The starting design is an antibody Fv set against the bacterial sulfur carrier protein CysO.

Target: MSVNVRIPTILRTYTGGQAEVPAEGSTLAEVIESLEKNHPGIAARVLDDQGKLRRFVNVYVNDDDVRFEQGLDTATPQGAGVSIIPAVAGG

Starting design: VH: EVQLLESGGGVVQPGGSLRLSCAASGFTFSESFMNWVRQAPGRGLEWVSAISPNGINIYYADSVKGRFTISRDNSKNTLYLQMNSLRAEDTAVYYCAKEPDYIRLLEGETESDYWGQGTLVTVSS VL: DIVMTQSPLSLPVTPGEPASISCRSSQSLLDEDGLNLLDWYLQKPGQSPQLLIYLASHRLSGVPDRFSGSGSGTDFTLKISRVEAEDVGVYYCMQDLQYPYTFGQGTRLEIK

Predicted complex (target, then binder):
Amino acid sequence: MSVNVRIPTILRTYTGGQAEVPAEGSTLAEVIESLEKNHPGIAARVLDDQGKLRRFVNVYVNDDDVRFEQGLDTATPQGAGVSIIPAVAGG
Amino acid sequence: EVQLLESGGGVVQPGGSLRLSCAASGFTFSESFMNWVRQAPGRGLEWVSAISPNGINIYYADSVKGRFTISRDNSKNTLYLQMNSLRAEDTAVYYCAKEPDYIRLLEGETESDYWGQGTLVTVSS
Amino acid sequence: DIVMTQSPLSLPVTPGEPASISCRSSQSLLDEDGLNLLDWYLQKPGQSPQLLIYLASHRLSGVPDRFSGSGSGTDFTLKISRVEAEDVGVYYCMQDLQYPYTFGQGTRLEIK
Repeated sequence: MSVNVRIPTILRTYTGGQAEVPAEGSTLAEVIESLEKNHPGIAARVLDDQGKLRRFVNVYVNDDDVRFEQGLDTATPQGAGVSIIPAVAGG
Repeated sequence: EVQLLESGGGVVQPGGSLRLSCAASGFTFSESFMNWVRQAPGRGLEWVSAISPNGINIYYADSVKGRFTISRDNSKNTLYLQMNSLRAEDTAVYYCAKEPDYIRLLEGETESDYWGQGTLVTVSS
Repeated sequence: DIVMTQSPLSLPVTPGEPASISCRSSQSLLDEDGLNLLDWYLQKPGQSPQLLIYLASHRLSGVPDRFSGSGSGTDFTLKISRVEAEDVGVYYCMQDLQYPYTFGQGTRLEIK
């Protein structure tokens, strides 16, 4: 599955400044693996050391928060939009 | 313990070349964005260059473009700065710095920025 | 390039009194997710710079709570509620919203 991934400003140094990058995968887990292959270091900013989504990182697939779906197993159909959004608990 | 140790500074004539090295330890160098920052004597900080973990994304300040080349060797945990066509205004202490990871910092991890102690480059006739 | 302008450039302070440092950027540093890409560094005499405040207002672990950062967009402030002798040095704001990363000119804080 080919998807488009929106990259937050604080992570764009890993994508050469690109706000959106393509990725491949039929699940969010596979999409994150695809991102890491092309943009090394980015997976560690999305996943913790146990391979779970970080608390302060939200991910949406076609505007659906994956935490209310199947998490990393959430399906990423062809042409899906995936958004990675930092969640700040307040400053 | 995180350490960054710069080396390769010295005195050089205008038009000369130097290669700076930065030996890294105590963190996963191959996953880190790395920077060179310089400080002319008695002056403020000036960002010089950055390089992505895989070495593909490279950025330069306009003042050094075409003259300086940043590179890295992840098998040796070493960052480099090749400085050619040096000018008097390149005289500075050059710092190697690991870029802070905002996601980890927001989650309360103890990651901080890390800067080396610097290496002095003097360009004088 | 984003120009960062600090004031004052020299700040003599009596121990125990507050200090305030202003930083202004030529462009908004507020990103699409509501984060201000503005950091504060301290360079103590004879030392390398060290991060104090990240994303405008977040204190790095180990930084005393007398330091606070505030502001958004183009106007930012670092405050020290009660200056101590160990706070002496040069304070820099820095933006990393976009390359080239740029620093303010520095504010030299001294005990008078």

Structures and binding outcomes here all come from computation, and none is measured. Numbering is sequential along each chain. Antibody residues are labelled heavy or light, and unlabelled residues belong to the target.

Heavy CDR-H1 and CDR-H2 lie against the target's Thr13, Tyr14, Gly16 and Pro40. CDR-H3 reaches the nonpolar Ile10, Phe56 and Val57 and forms salt bridges with Arg45 and Arg54. Light CDR-L1 covers Thr9, Pro86 and Val88, its acidic side chains pairing with Arg6 and Arg12. This design is the first baseline, the best so far against which each variant is judged.

The first variant combines heavy F33R and N57F. Heavy Phe33 rests on Thr13 and Tyr14, and heavy Asn57 on Gly16. Its affinity for the target is estimated to be close to the baseline's. The arginine hydrogen-bonds to Thr13 but leaves Tyr14, while the new phenylalanine covers Thr15 as well as Gly16. Gains and losses may cancel, and neither substitution is kept.

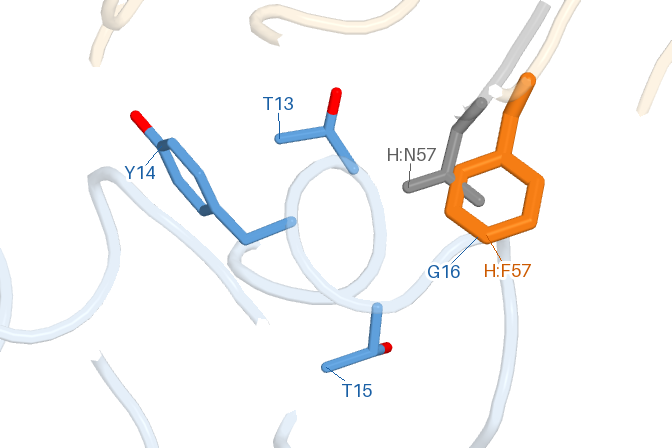
Heavy N57F beside target Thr13 to Gly16, with the old side chain gray, the new one orange and target residues blue. Here and below, any dashes link polar atoms that lie close in one sampled model; only those that persist from model to model count as bonds in the text.

Next come heavy E107D and light H58Y. Heavy Glu107 lies against Arg54 and Phe56, forms a salt bridge with Arg54 and hydrogen-bonds to the backbone of Arg55 and Phe56. Light His58 only grazes Val88, Gly90 and Gly91. Predicted binding persists essentially unchanged. The shorter aspartate retains just the salt bridge, and the tyrosine skims Val88. Charge may be what matters most at heavy 107. The baseline stays.

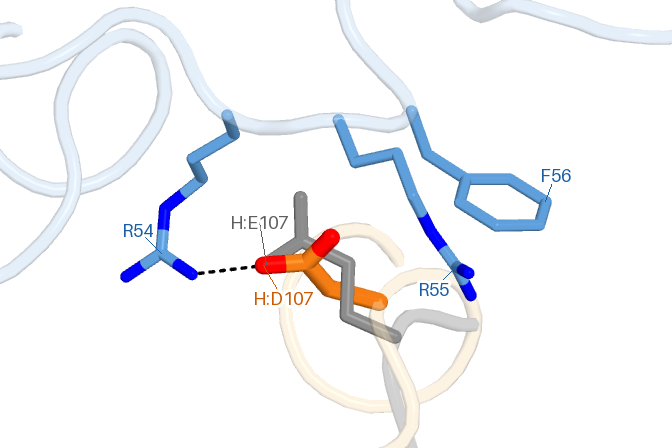
Heavy E107D with target Arg54, Arg55 and Phe56.

Light D31Y replaces an aspartate that sits against Thr9. The prediction is strongly unfavorable, and the variant is dropped. No reliable placement on the target emerges, so there are no new contacts to read. Plausibly the ring is too bulky here, or the loop needs its negative charge near the target's arginines.

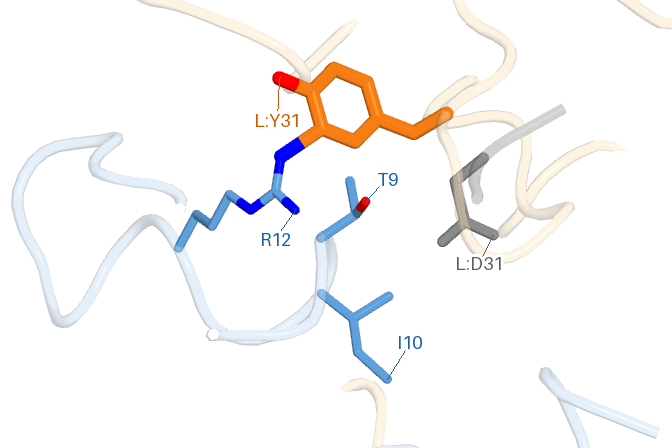
Light D31Y with target Thr9, Ile10 and Arg12.

Heavy Y59R changes a tyrosine at the fringe of Thr13, Gly16 and Gly17, while heavy E107Y removes the glutamate paired with Arg54. Together they are expected to weaken the complex greatly, and both are discarded. The binding position is too uncertain to interpret. Both make the antibody more positive opposite an arginine-bearing surface, a possible cause that cannot be assigned to either alone.

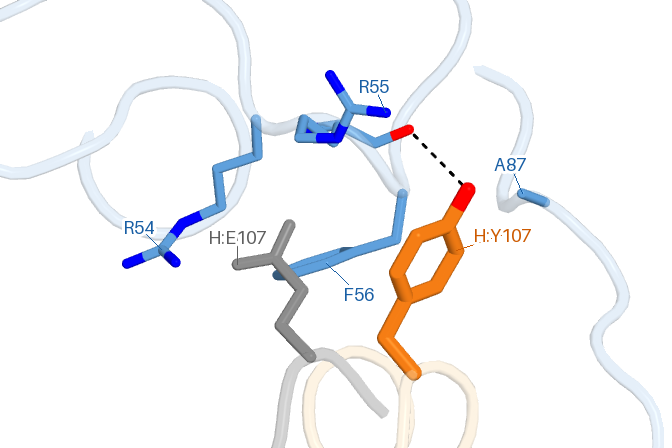
Heavy E107Y with target Arg54, Arg55, Phe56 and Ala87.

Light H58Y returns, now with light Y99M. The histidine brushes the target's C-terminal tail, and light Tyr99 leans on Thr13. In the model, this variant seems to bind more strongly than the baseline, and both substitutions are carried forward. The tyrosine skims Ala89 and Gly91, the methionine has no consistent partner, and light Leu37 gains Ile10. That gain also appeared with the earlier H58Y pairing, so the contacts do not really explain the improvement.

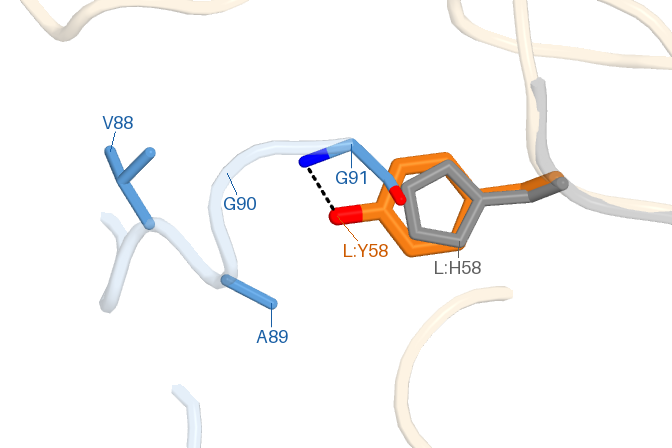
Light H58Y with target Val88 to Gly91.

Heavy E31Q is paired with heavy D101Y. Heavy Glu31 touches Gly41, makes a backbone hydrogen bond with Arg45 and sits near the like-charged Glu36. Heavy Asp101 lies against Arg45 in a salt bridge. Affinity is estimated to be far below the baseline's, and the pair is rejected. The antibody shifts: the glutamine keeps the backbone bond, the tyrosine finds no stable contact, and heavy Ile103 leaves Ile10 and Val57. Removing both acids near Arg45 may unsettle the whole loop arrangement.

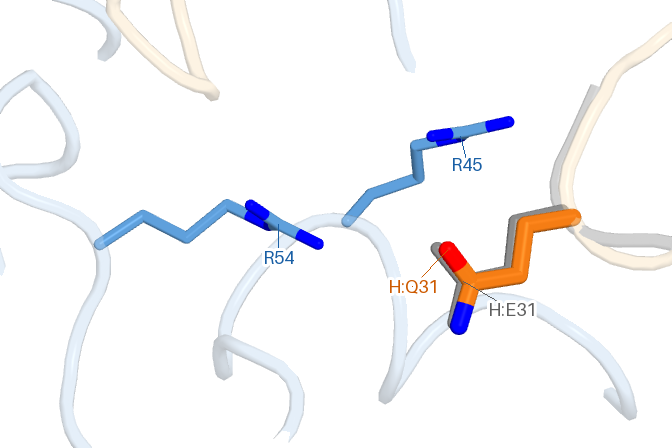
Heavy E31Q with target Arg45 and Arg54, the old binder laid onto the new pose.

Heavy F33S shrinks a ring now resting on Thr13, and light L97Q alters a leucine that just reaches Thr9. Binding probably persists unchanged in the prediction, so the baseline stands. The serine only brushes Thr13 and Tyr14, and the glutamine remains marginal. Heavy 33 apparently does not require an aromatic ring.

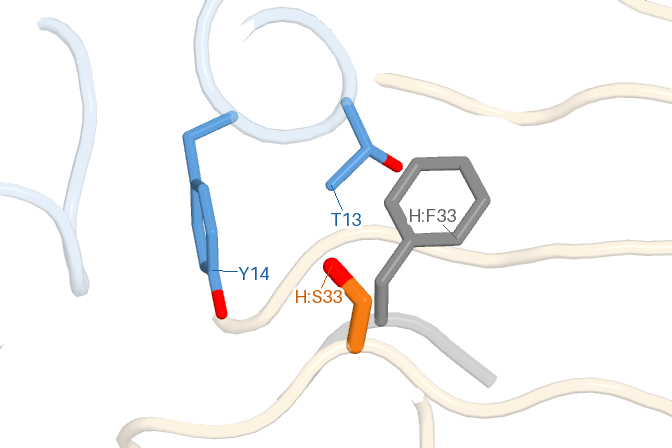
Heavy F33S with target Thr13 and Tyr14.

Heavy N57Y stands alone, replacing the asparagine against Gly16. Its computed effect is favorable, and it joins the baseline. The tyrosine spreads across Tyr14, Thr15 and Gly16 and hydrogen-bonds to Gln18. Glycine leaves the backbone exposed, which likely suits a flat ring. Phenylalanine brought no net gain earlier, so the hydroxyl may matter, although F33R clouds that comparison.

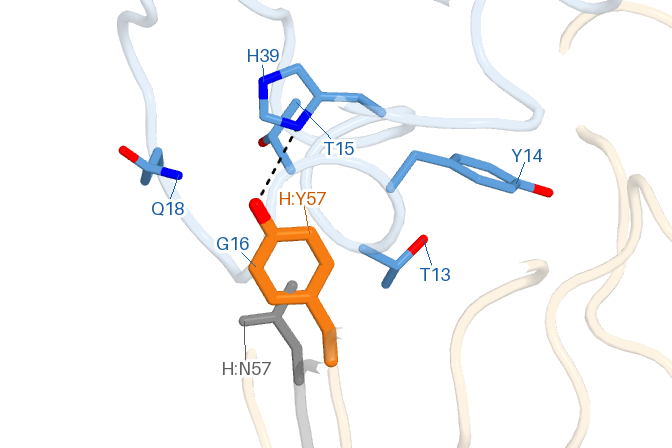
Heavy N57Y with target Thr13 to Gly16, Gln18 and His39.

The next variant carries heavy F33L and I103L. Heavy Phe33 contacts Thr13 and Tyr14, and heavy Ile103 contacts Ile10, Arg54 and Val57. The pair is expected to strengthen the complex and is adopted. Heavy Leu33 keeps the ring's partners, while heavy Leu103 meets Ile10, Leu11, Phe56 and Val57. Heavy Tyr59 also gains a hydrogen bond to the Thr13 backbone. Leucine branches farther from the backbone than isoleucine and may fit this hydrophobic patch better, though the credit cannot be divided.

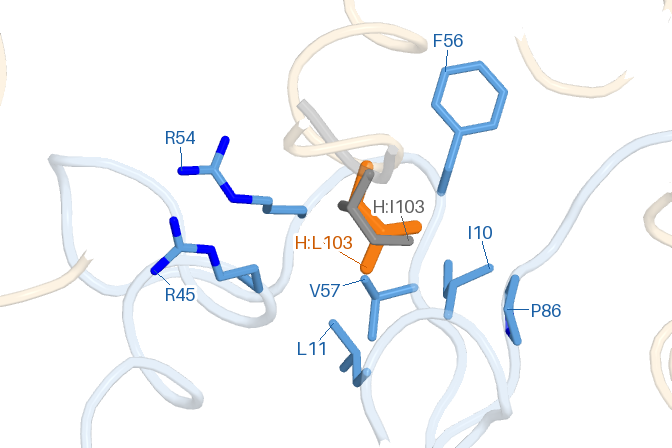
Heavy I103L with target Ile10, Leu11, Arg45, Arg54, Phe56, Val57 and Pro86.

Heavy S32E is combined with heavy D101Y. The serine lies at the edge of Tyr14 and Arg45, and the aspartate holds a salt bridge to Arg45. This variant seems, by prediction, to bind more strongly than the baseline, and takes its place. Heavy Glu32 now supplies the salt bridge, while heavy Tyr101 lies against Leu11 and Arg45 and hydrogen-bonds to the Arg45 backbone. Compare D101Y with E31Q, where no acid took over. The ring probably helps only when Arg45 has another charged partner, though the baseline has also changed in between.

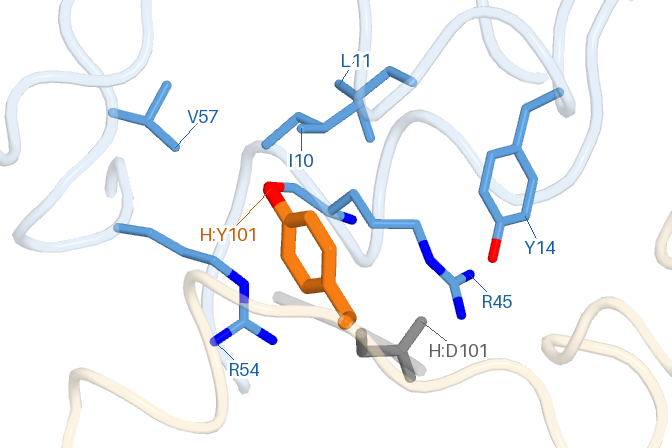
Heavy D101Y with target Ile10, Leu11, Tyr14, Arg45, Arg54 and Val57.

Heavy N54K changes a residue against Pro40, and heavy L106I one against Phe56 and Val88. Estimated affinity is close to the baseline's, and neither is retained. Both new side chains keep the same partners, and heavy Glu109 regains a salt bridge with Arg54. Isoleucine presumably offers much the same nonpolar surface as leucine.

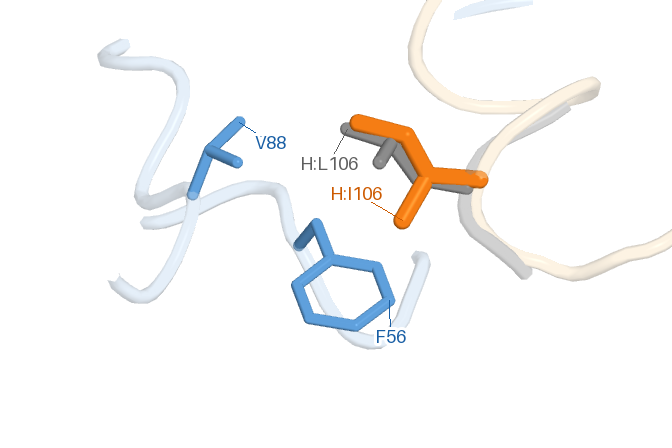
Heavy L106I with target Phe56 and Val88.

Heavy S52N comes with heavy L103M. The serine grazes Thr13, and the leucine now contacts Ile10, Phe56 and Pro86. Modelled binding probably holds steady, leaving the baseline in place. The asparagine stays peripheral, and the methionine keeps the leucine's partners and adds Val57, while heavy Tyr59 loses a hydrogen bond to the Gly16 backbone. The patch appears to accept different aliphatic shapes.

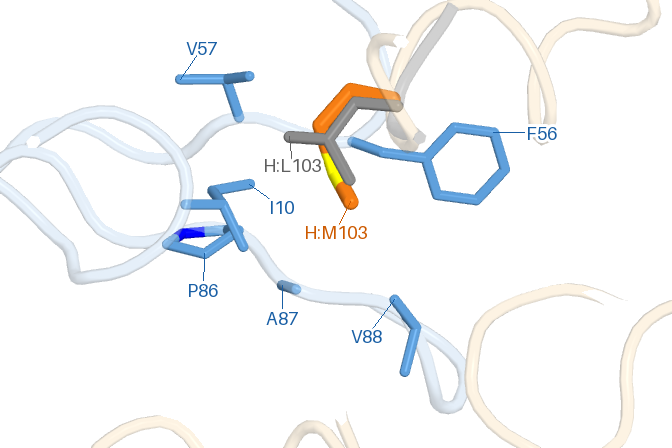
Heavy L103M with target Ile10, Phe56, Val57 and Pro86 to Val88.

Heavy L33P and Y57N follow. The leucine touches Thr13 and Tyr14, while the tyrosine covers Tyr14 to Gly16 and now hydrogen-bonds to His39. The predicted effect is unfavorable, and the pair is set aside. The proline touches only Tyr14, the asparagine only Gly16, and heavy Tyr59 loses its hold on Thr13 and Gly16. Thinner coverage of this stretch is the likely cost.

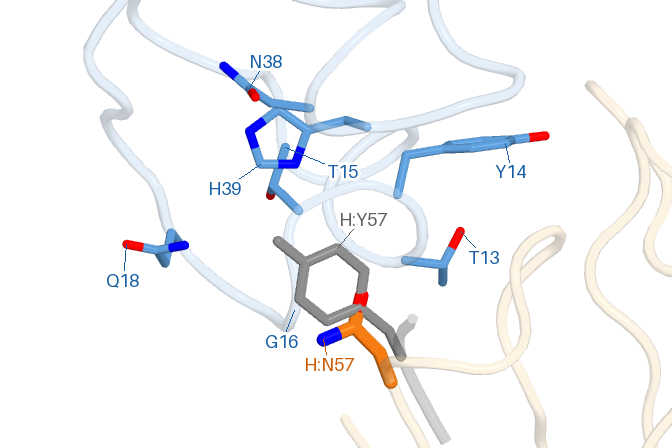
Heavy Y57N with target Thr13 to Gly16, Gln18, Asn38 and His39.

Heavy P53N replaces a proline against Tyr14 and Pro40, and heavy L106F the leucine against Phe56 and Val88. They are expected to weaken the complex and are not kept. The asparagine makes only glancing contact, and the phenylalanine keeps Phe56 but loses Val88. Either loss of nonpolar contact could be responsible.

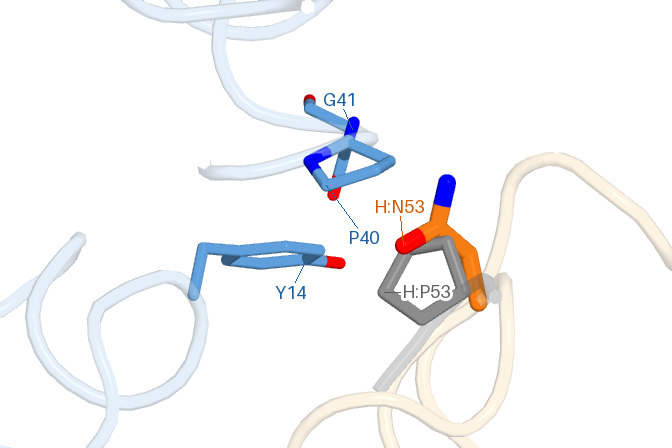
Heavy P53N with target Tyr14, Pro40 and Gly41.

Heavy N54D alters the asparagine on Pro40, while heavy E107M replaces the glutamate that lies on Phe56 and pairs with Arg54. The model suggests this variant binds far less strongly than the baseline, which stays. The aspartate still meets Pro40, but the methionine retains only Phe56. Heavy Leu103 also loses Phe56, and heavy Leu106 loses Val88. Since E107D was tolerated and both variants with a neutral heavy 107 fare badly, the salt bridge probably anchors CDR-H3, though each had a second substitution.

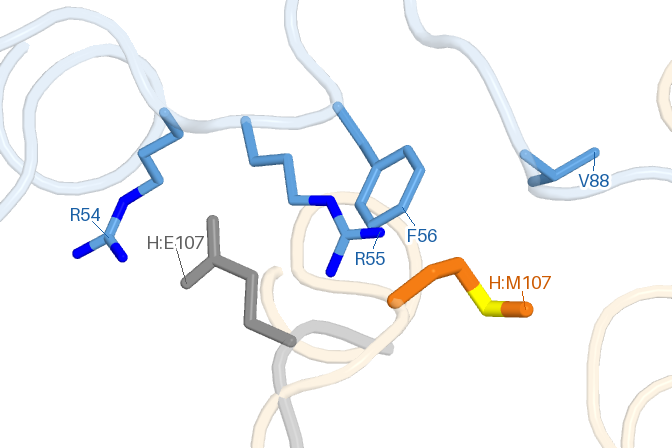
Heavy E107M with target Arg54, Arg55, Phe56 and Val88.

Light L35I changes a leucine resting on Pro86 and Val88. Affinity is estimated to be close to the baseline's, so the leucine remains. Isoleucine reaches the same residues, suggesting that this spot is indifferent to where the side chain branches.

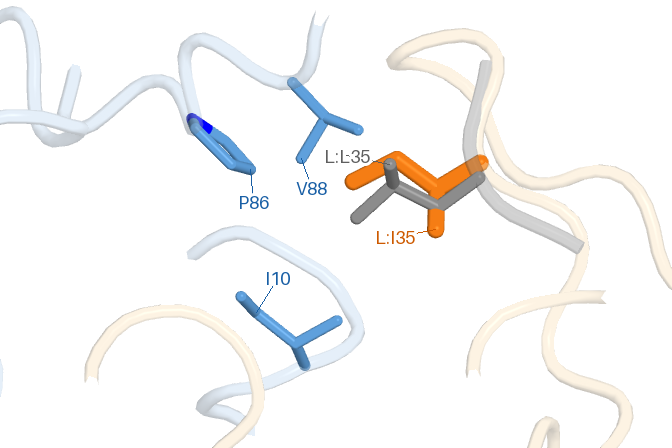
Light L35I with target Ile10, Pro86 and Val88.

Heavy L106F, at the leucine on Phe56 and Val88, is now tried with light E32M, at a glutamate paired with Arg12. Predicted binding deteriorates, and the baseline holds. The phenylalanine keeps both partners this time, whereas the methionine merely brushes Arg6, Thr9 and Arg12. The lost salt bridge is a plausible cause, but L106F has accompanied a predicted decline in both of its pairings and may contribute.

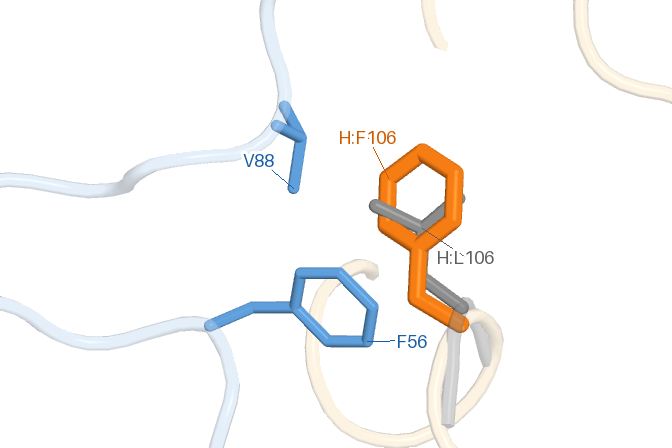
Heavy L106F with target Phe56 and Val88.

Heavy Y57N and Y101D restore starting residues. The former tyrosine spans Tyr14 to Gly16 and bonds to His39, and the latter contacts Leu11 and Arg45. The computed effect is unfavorable, so both tyrosines stay. The asparagine touches Gly16 and hydrogen-bonds to the Tyr14 backbone, and the aspartate regains its Arg45 salt bridge. Heavy Tyr59 again loses contacts with Thr13 and Gly16. The recovered polar interactions apparently fail to make up for the surface the rings covered.

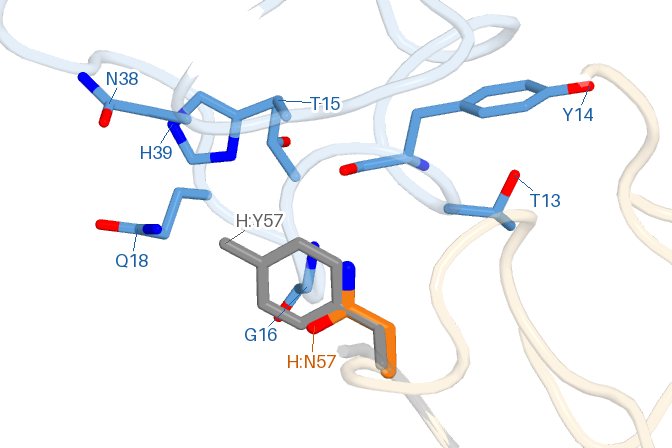
Heavy Y57N with target Thr13 to Gly16, Gln18, Asn38 and His39.

The best design overall carries heavy S32E, F33L, N57Y, D101Y and I103L with light H58Y and Y99M. It is predicted to bind far better than the start, with a confidently modelled interface.

Final design: VH: EVQLLESGGGVVQPGGSLRLSCAASGFTFSEELMNWVRQAPGRGLEWVSAISPNGIYIYYADSVKGRFTISRDNSKNTLYLQMNSLRAEDTAVYYCAKEPYYLRLLEGETESDYWGQGTLVTVSS VL: DIVMTQSPLSLPVTPGEPASISCRSSQSLLDEDGLNLLDWYLQKPGQSPQLLIYLASYRLSGVPDRFSGSGSGTDFTLKISRVEAEDVGVYYCMQDLQMPYTFGQGTRLEIK

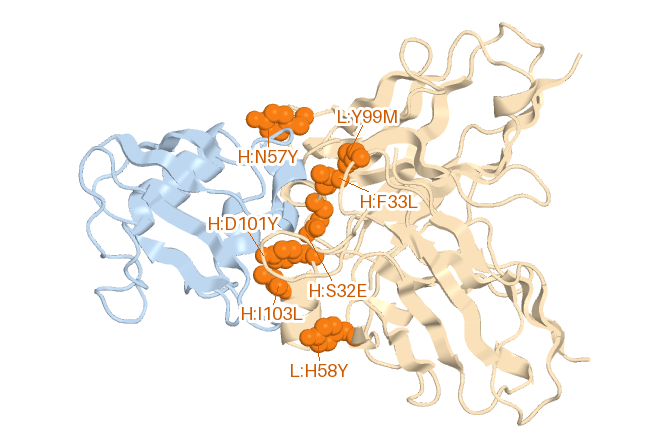
The whole final complex, with the target pale blue, the binder pale orange and side chains that differ from the start as orange spheres.

The predictions favor acidic partners for the target's arginines: heavy Glu32 for Arg45, glutamate or aspartate at heavy 107 for Arg54, and light Glu32 for Arg12. They favor aliphatic side chains at heavy 103, heavy 106 and light 35 over the patch formed by Ile10, Phe56, Pro86 and Val88. Tyrosine is preferred at heavy 57, lying along Tyr14 to Gly16 beside the backbone hydrogen bonds of heavy Tyr59. It also suits heavy 101, against Leu11 and Arg45, provided an acid nearby serves that arginine. Heavy 33 is fairly permissive, with leucine covering Thr13 and Tyr14.

The predictions argue against tyrosine at light 31 and against removing an arginine's acidic partner without a replacement. On evidence from paired substitutions only, they also discourage phenylalanine at heavy 106, proline at heavy 33, and giving up heavy Pro53 against Tyr14 and Pro40.